# Substitutions in a minibinder against a TubC docking domain protein

The target was the TubC N-terminal docking domain-containing protein from Rubrobacter xylanophilus.

Target sequence: MHDGQEGAALRQLLEDAGFRRVERGSGKVYWEEPESGRLLSEEAAVKRLRKEGERRLREAGWEPSGSEEGYWSSPESGRLYPWYAALGLLNAGESP

Starting minibinder: PKKFREILKEIKDPKERKEYVRKILKERGFKALDEDDLDVFSELVLDIAESGNIEEIFKPNSPEYIALKRGWKESGIVERFKRILEELLGQ

Folding the sequences together gives this model.
């Protein structure tokens, strides 16, 4: 089941970036943005995570794939990863 | 005239339903909010409309209420949102 893995990875990335998880009694999850403290929907929080994450990837020498939307190639290997996996590697100081 | 909840039920596409709520919030004084702020308030309206539990969100210990007050501080937006919710959903 790959959808659950992606969701868990995204939420871990949000927490690593300083977002605070806010869960309602309904089970729906919202995110408090670092610094501003503003509450965001999960969709909006992920969008902000991706925008900043992709900027960081480019600054670190990763390149977006011209053929697969949302994929990035490692500066060391050229191997393709989805943006959230690439960001996880970047956060760990890796680029395999 | 149809109630807000009945109108929401008639809109089957979730994206259209959210867009309708965004339009209503803009008409009710939320026009100046950026897209992400308008998005979260729209999501809260939809969530509460399905739960039917307006009072839960505004309890002092509610995590989302605490976060809203922290993020908006003393701007008056949270109080305005409460009034809009009561008008739309409280009958």
């Amino acid at each position: 089941m790959h959808d659950g893995q992606e969701g868990a990875a995204l939420r871990q990335l949000l927490e690593d970036a300083g977002f605070r998880r806010v869960e309602r009694g309904s089970g729906k999850v919202y995110w408090e943005e670092p610094e501003s403290g503003r509450l965001l929907s999960e969709e909006a929080a992920v969008k902000r995570l991706r925008k900043e994450g992709e900027r960081r990837l480019r600054e670190a020498g990763w390149e977006p794939s011209g053929s697969e939307e949302g994929y990035w190639s490692s500066p060391e290997s050229g191997r393709l990863y989805p943006w959230y996996a690439a960001l996880g590697l970047l956060n760990a100081g890796e680029s395999p | 005239p149809k109630k807000f909840r009945e109108i929401l039920k008639e809109i089957k596409d979730p994206k259209e339903r959210k867009e309708y709520v965004r339009k209503i919030l803009k008409e009710r004084g939320f026009k100046a909010l950026d897209e992400d702020d308008l998005d979260v308030f729209s999501e809260l309206v939809l969530d509460i409309a399905e739960s039917g539990n307006i009072e839960e969100i505004f309890k002092p210990n509610s995590p989302e209420y605490i976060a809203l007050k922290r993020g908006w501080k003393e701007s008056g937006i949270v109080e305005r949102f409460k009034r809009i919710l009561e008008e739309l959903l409280g009958q």

All structures and binding effects here are model predictions, and experiments might show something different.

## Step 1: D47S

Binding-wise, the D47S variant was predicted to be impaired. D47, on binder helix 3, had packed against target R24 and K28, formed a salt bridge with R24 and hydrogen-bonded to S26 and Y30. Serine only grazed Y30, probably lacking the charge and reach to serve this basic, polar patch. The starting design remained the parent.

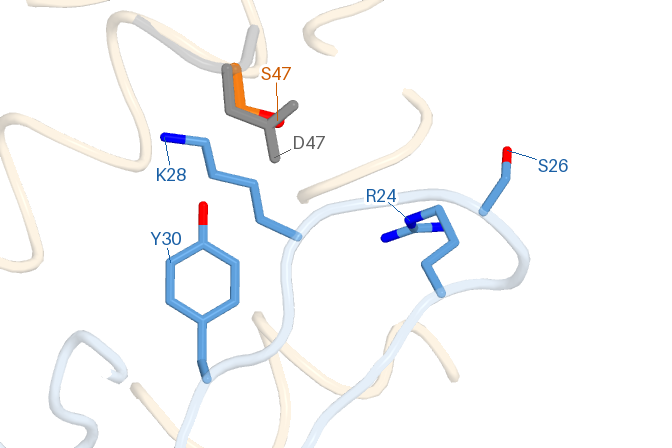
D47S near target R24, S26, K28 and Y30, with the old side chain gray, the new one orange and target residues blue. Only one of the repeated predictions is pictured each time, with dashes for its possible hydrogen bonds; some don't hold up in repeat predictions, and the text doesn't count them.

## Step 2: E43I

The E43I variant, modelled in complex with the target, seemed a weaker binder and was dropped. On binder helix 3, E43 had formed a salt bridge with target K28, whereas isoleucine packed against target Y30. This particular exchange of a charge pair for a nonpolar contact apparently did not pay.

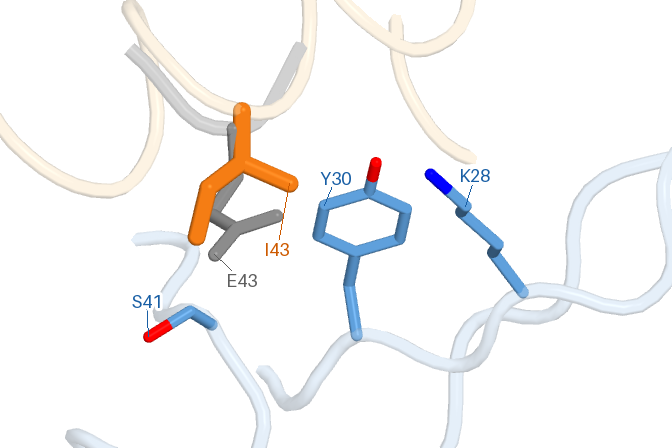
E43I with target K28, Y30 and S41.

## Step 3: I48P

With I48P in place, the binder was predicted to underperform the parent. I48 had only brushed target R24, and proline made no lasting contact. Hydrogen bonds from binder D47 to target Y30 and from the binder G71 backbone to target R38 also disappeared. Proline cannot donate a backbone hydrogen bond, so it may have distorted helix 3. I48 was retained.

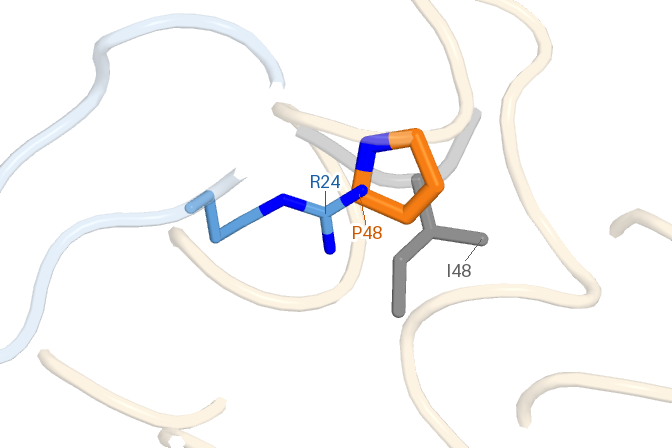
I48P beside target R24.

## Step 4: L44Y

The computed effect of L44Y on binding was detrimental. L44, on binder helix 3, had packed against target Y30, but the tyrosine variant could not be placed reliably on the target. A larger, stiffer side chain may not fit against that ring. Leucine stayed.

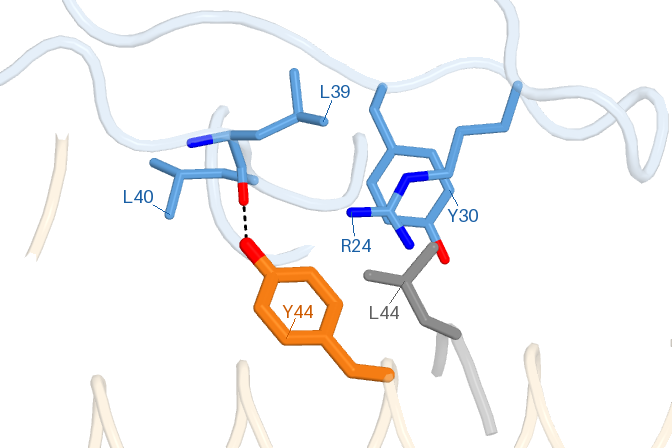
L44Y with target R24, Y30, L39 and L40.

## Step 5: G71E

G71E was predicted to roughly preserve the parent's affinity. G71, on binder helix 5, had made a backbone hydrogen bond to target R38. Glutamate packed and formed a salt bridge with R38, and hydrogen-bonded to the target L39 backbone. Binder D34 also gained a salt bridge to R38, and binder E43 a backbone hydrogen bond with target Y30.

However, binder D36, R70 and W72 stopped packing on target R48, E32 and R38, respectively. Gains and losses seemed to cancel, and the parent was kept.

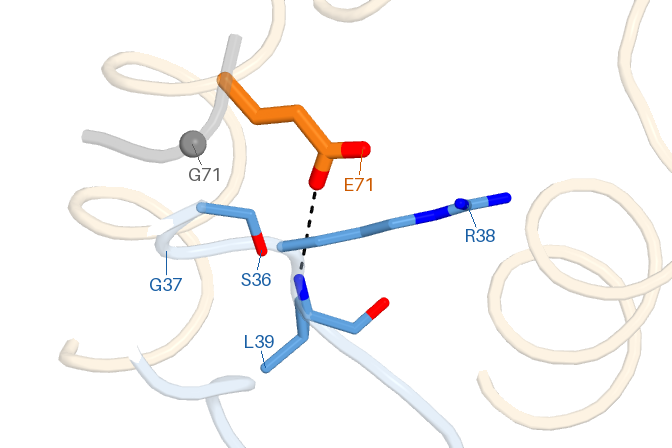
G71E with target S36, G37, R38 and L39.

## Step 6: V40E

When V40E was introduced, predicted affinity fell sharply. V40, on binder helix 3, had sat against Y30, L39 and L40 on the target's strands. With glutamate, the binding mode became uncertain, plausibly because burying a charge against this hydrophobic patch is costly. The substitution was discarded.

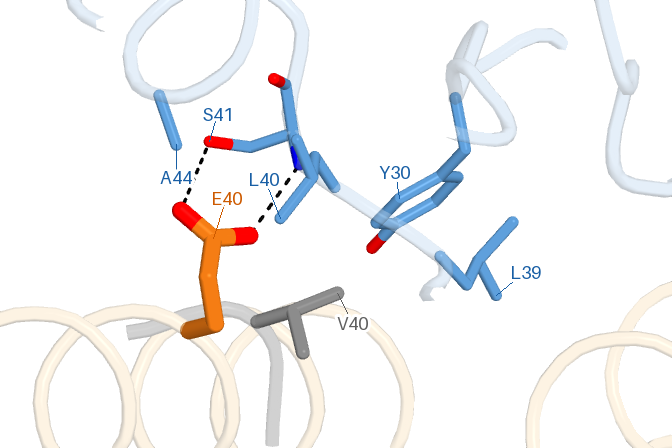
V40E with target Y30, L39, L40, S41 and A44.

## Step 7: V40M

For binding, the V40M variant was predicted to be an improvement, and it became the parent. Methionine kept valine's packing on target L39 and L40 but not on Y30, and binder D47 lost its hydrogen bond to Y30. These contacts do not explain the gain, though a longer, flexible, nonpolar side chain might fit the leucines more closely.

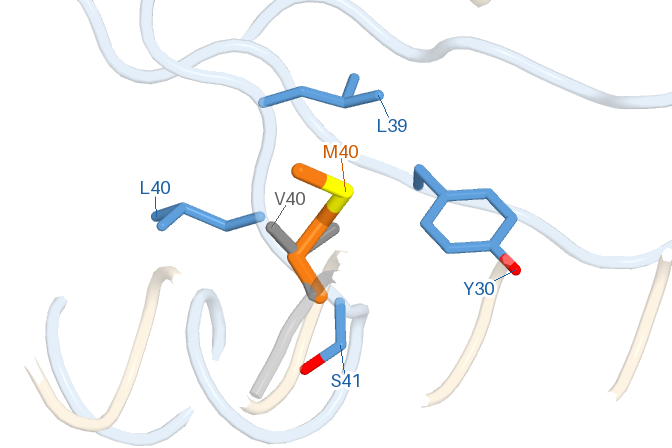
V40M with target Y30, L39, L40 and S41.

## Step 8: I57Y

Modelled with the target, the I57Y variant seemed a much weaker binder and was set aside. I57, on binder helix 4, had made no consistent target contact, while tyrosine packed on and hydrogen-bonded to target R24. Those additions leave the loss unexplained, and show that more contact need not mean better predicted binding.

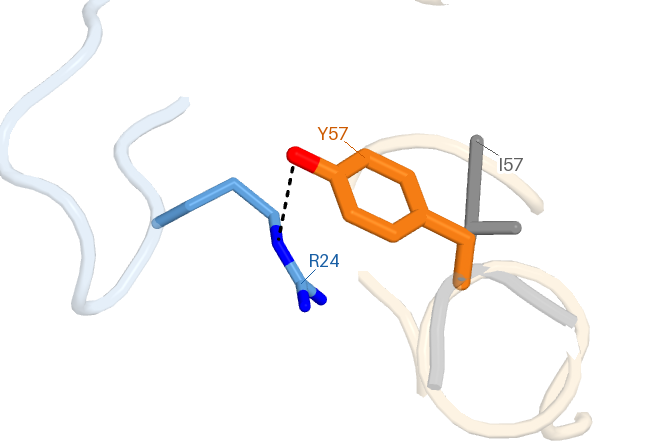
I57Y beside target R24.

## Step 9: W72D

With W72D, the modelled binder fell short of the parent. W72, on binder helix 5, had packed against target R38. Aspartate made no stable target contact despite its complementary charge, and a new salt bridge from binder D34 to R38 did not compensate. The arginine seemed better served here by a broad aromatic surface, so W72 stayed.

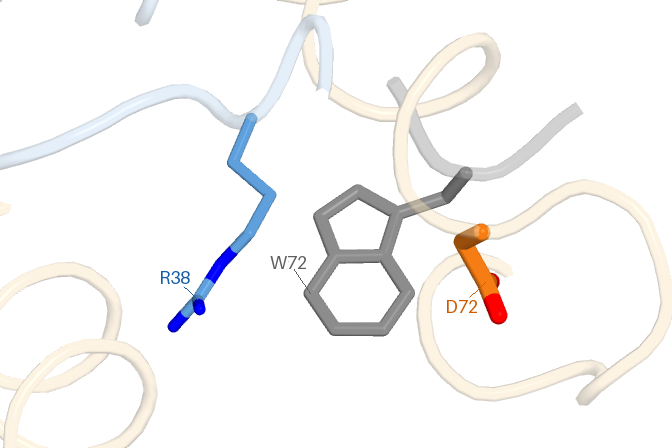
W72D beside target R38.

## Step 10: E43L

The predicted effect of E43L was about neutral. In this parent, binder E43 both paired with target K28 and packed on target Y30, and leucine kept only the packing. Binder K18 also lost its salt bridge to the target's own E43, and binder D39 its hydrogen bond to target S41. These polar contacts seemed to offer little net benefit, but the parent was left unchanged.

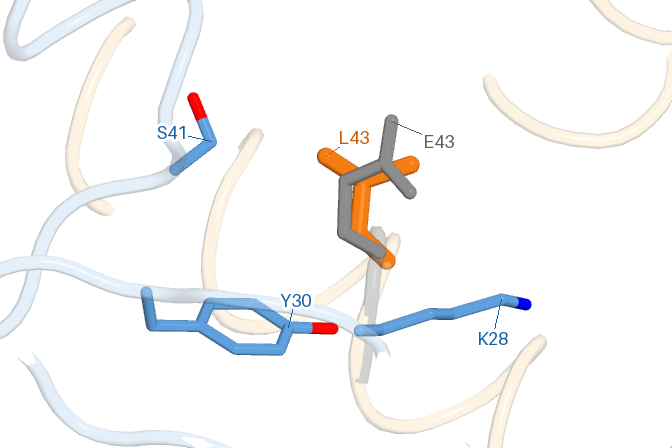
E43L with target K28, Y30 and S41.

## Step 11: R70Y

Compared with the parent, R70Y was predicted to reduce affinity greatly. R70, on binder helix 5, had packed and formed a salt bridge with target E32, despite lying near the like-charged target R20. The tyrosine variant had no dependable docking position, suggesting that the charge pair mattered more than the nearby repulsion. R70 was kept.

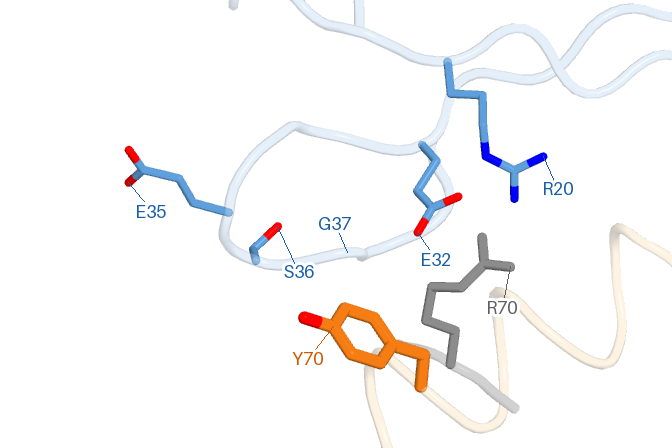
R70Y with target R20, E32, E35, S36 and G37.

## Step 12: M40R

Modifying the binder through M40R sent its computed affinity steeply down. Methionine had packed on target L39 and L40, and with arginine the complex could not be modelled with confidence. Both charges had now fared badly at this position, pointing to a need for a nonpolar side chain. M40 remained.

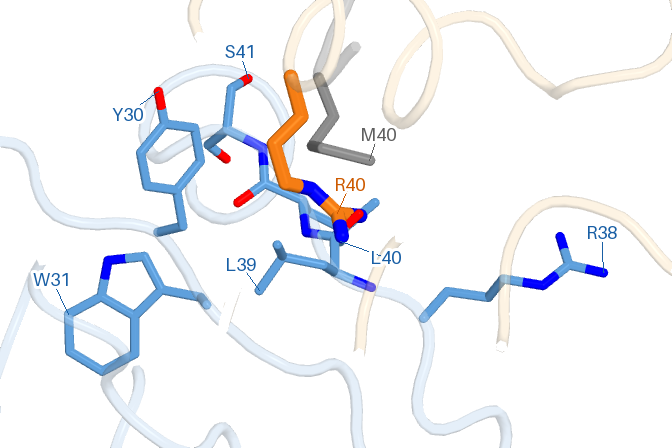
M40R, with the variant laid onto the earlier design's pose, near target Y30, W31, R38, L39, L40 and S41.

## Step 13: D47R

In predicted binding, the D47R variant was severely impaired and was not kept. Aspartate had packed between target R24 and K28, pairing with R24 and hydrogen-bonding to S26. Arginine left the binder's placement in doubt, probably because it brought a bulky positive group to an already positive site.

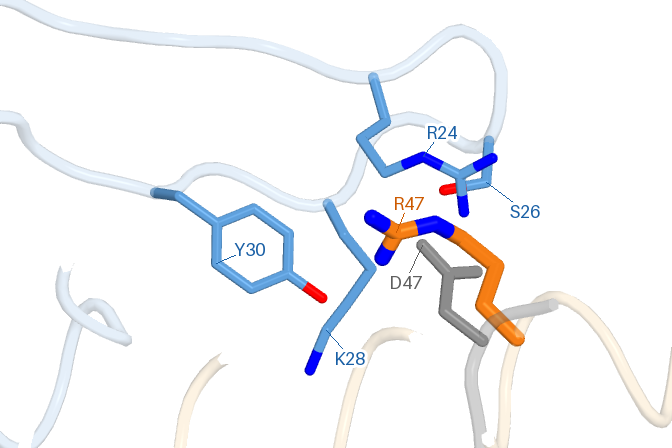
D47R, with the variant laid onto the earlier design's pose, near target R24, S26, K28 and Y30.

## Step 14: D37Y

In the modelled complex, the D37Y variant seemed a stronger binder, and it was carried forward. D37, on binder helix 3, had formed a salt bridge with target R38. Tyrosine instead packed against target E33, R38 and L40 and hydrogen-bonded to E33. A ring with a polar tip likely suited this mix of charged and nonpolar surface better than a short carboxylate.

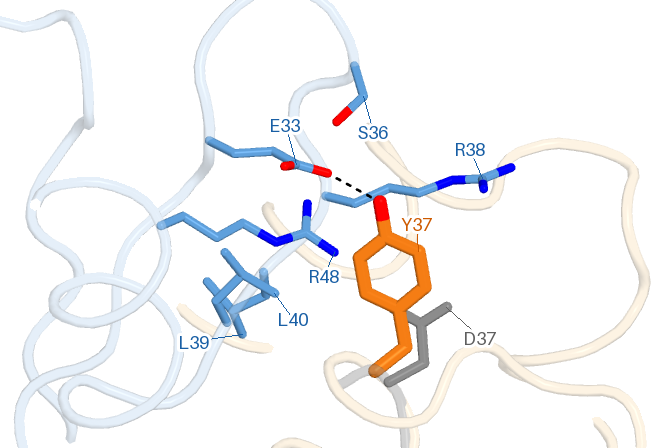
D37Y with target E33, S36, R38, L39, L40 and R48.

## Step 15: D47F

With D47F in place, the binder was predicted to lag far behind the parent, and no well-defined complex emerged. Phenylalanine could reproduce neither the salt bridge to target R24 nor the hydrogen bond to S26, and may have been too large to sit between R24 and K28. Aspartate was retained.

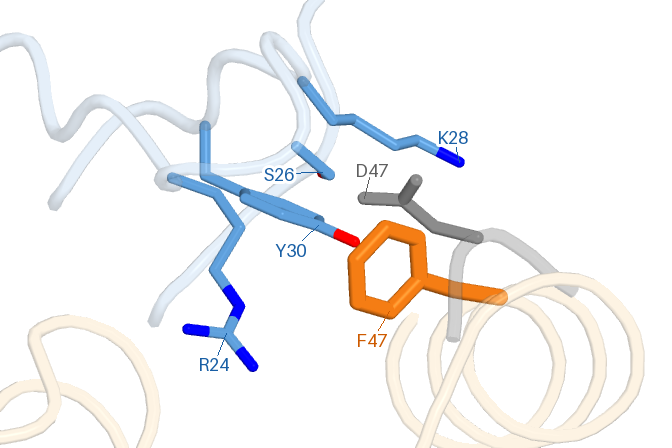
D47F with target R24, S26, K28 and Y30.

## Step 16: E43L

The computed effect of E43L, now on the parent carrying Y37, was favorable, and the variant became the new parent. Glutamate had paired with target K28 and packed on Y30, whereas leucine only skimmed target Y30 and S41. Binder D47 and E50 each gained a salt bridge to K28. Binder K18 again lost its pairing with target E43, and binder D39 lost its hydrogen bond to S41 but also its unfavorable proximity to target E43.

The benefit may therefore have been indirect, with other acids taking over K28 and a repulsion easing. The neutral result in step 10 suggested that it depended on the background.

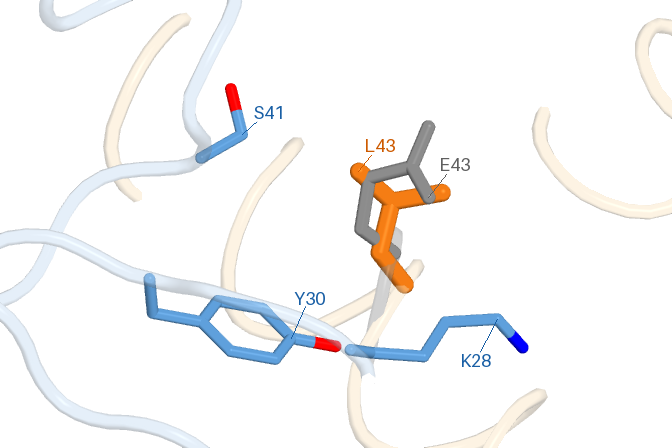
E43L in the Y37 background, with target K28, Y30 and S41.

## Step 17: I57Y

Against this parent, I57Y was predicted to leave affinity about the same, and it was not adopted. Tyrosine packed on target R24, where isoleucine had made no regular contact. Binder E56 gained a backbone hydrogen bond with R24, while binder L43 packed on target Y30 and D47 hydrogen-bonded to it. But D47 lost its contacts with target R24 and S26. Tyrosine seemed to compete with D47 for R24, although this does not explain the much poorer result in step 8.

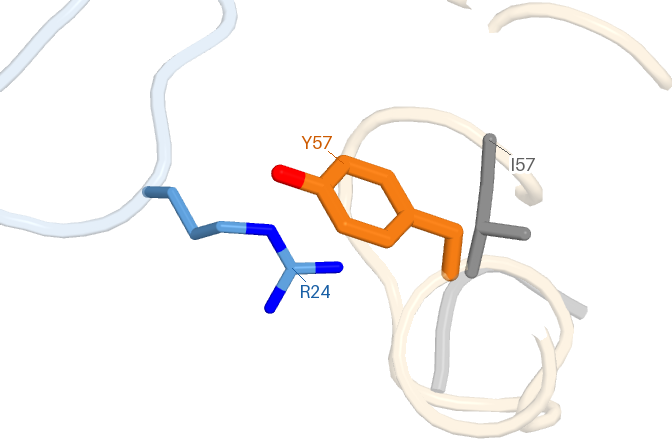
I57Y in the Y37 and L43 background, beside target R24.

## Step 18: D47E

Once D47E was made, predicted affinity dropped sharply. Aspartate had packed and formed salt bridges with both target R24 and K28 while hydrogen-bonding to S26. Glutamate kept the charge and added just one methylene, yet gave no trustworthy binding mode. The site apparently selected for length as well as charge, and D47 stayed.

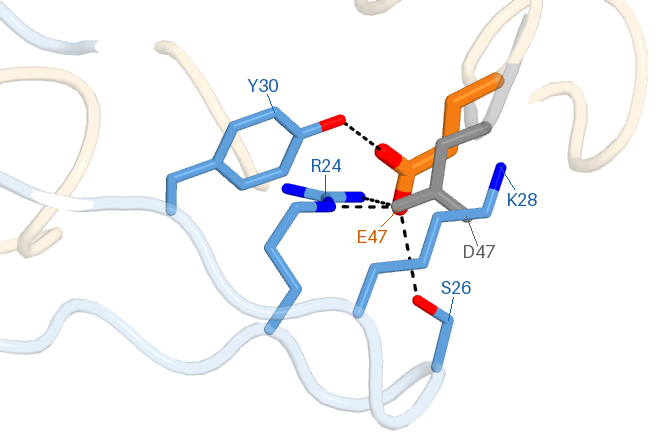
D47E with target R24, S26, K28 and Y30.

## Step 19: L44W

As for binding, the L44W variant was predicted to be heavily impaired and was discarded. Leucine had packed on target Y30. Tryptophan held no persistent target contact, and the binder adopted a different pose. Together with L44Y, this suggested that the original arrangement had no room for a large aromatic here.

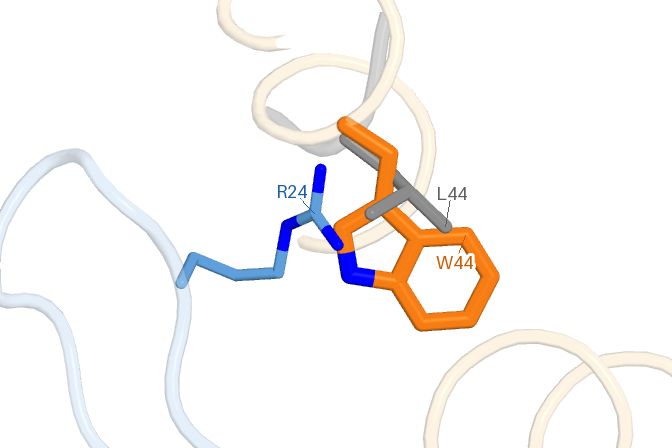
L44W near target R24, with the old binder laid onto the new pose.

## The final design

The best design came from step 16 and carried D37Y, V40M and E43L. It was predicted to bind far better than the starting design, with a confidently modelled interface.

Final minibinder: PKKFREILKEIKDPKERKEYVRKILKERGFKALDEDYLDMFSLLVLDIAESGNIEEIFKPNSPEYIALKRGWKESGIVERFKRILEELLGQ

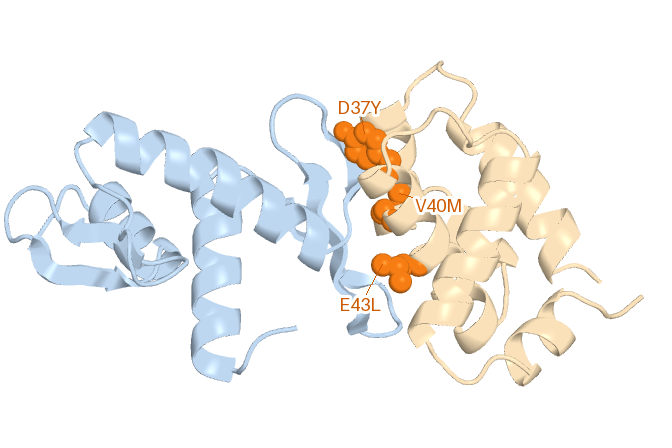
The whole final complex, with the target pale blue, the binder pale orange and side chains that differ from the start as orange spheres.

## What the target wants

The predictions favored nonpolar side chains from binder helix 3 over target Y30, L39 and L40: methionine at position 40 and leucine at 44. Beside them, tyrosine at 37 covered target E33, R38 and L40. Leucine at 43 helped only once Y37 was present, and isoleucine there fared worse in the starting design.

The basic patch at target R24 and K28 favored aspartate at binder position 47 over every replacement tried. On helix 5, the models preferred arginine at 70 for target E32 and tryptophan at 72 for target R38. Other final contacts were not tested by substitution: binder E50 paired with target K28, E64 with R24, D34 with R48, and D36 with K47 and R48, while binder A67 and L68 packed on target L39.

The predictions argued against either charge at binder position 40, large aromatics at 44, proline at 48, and replacing D47, R70 or W72 with the residues tried. Added contacts from glutamate at 71 or tyrosine at 57 brought no predicted gain.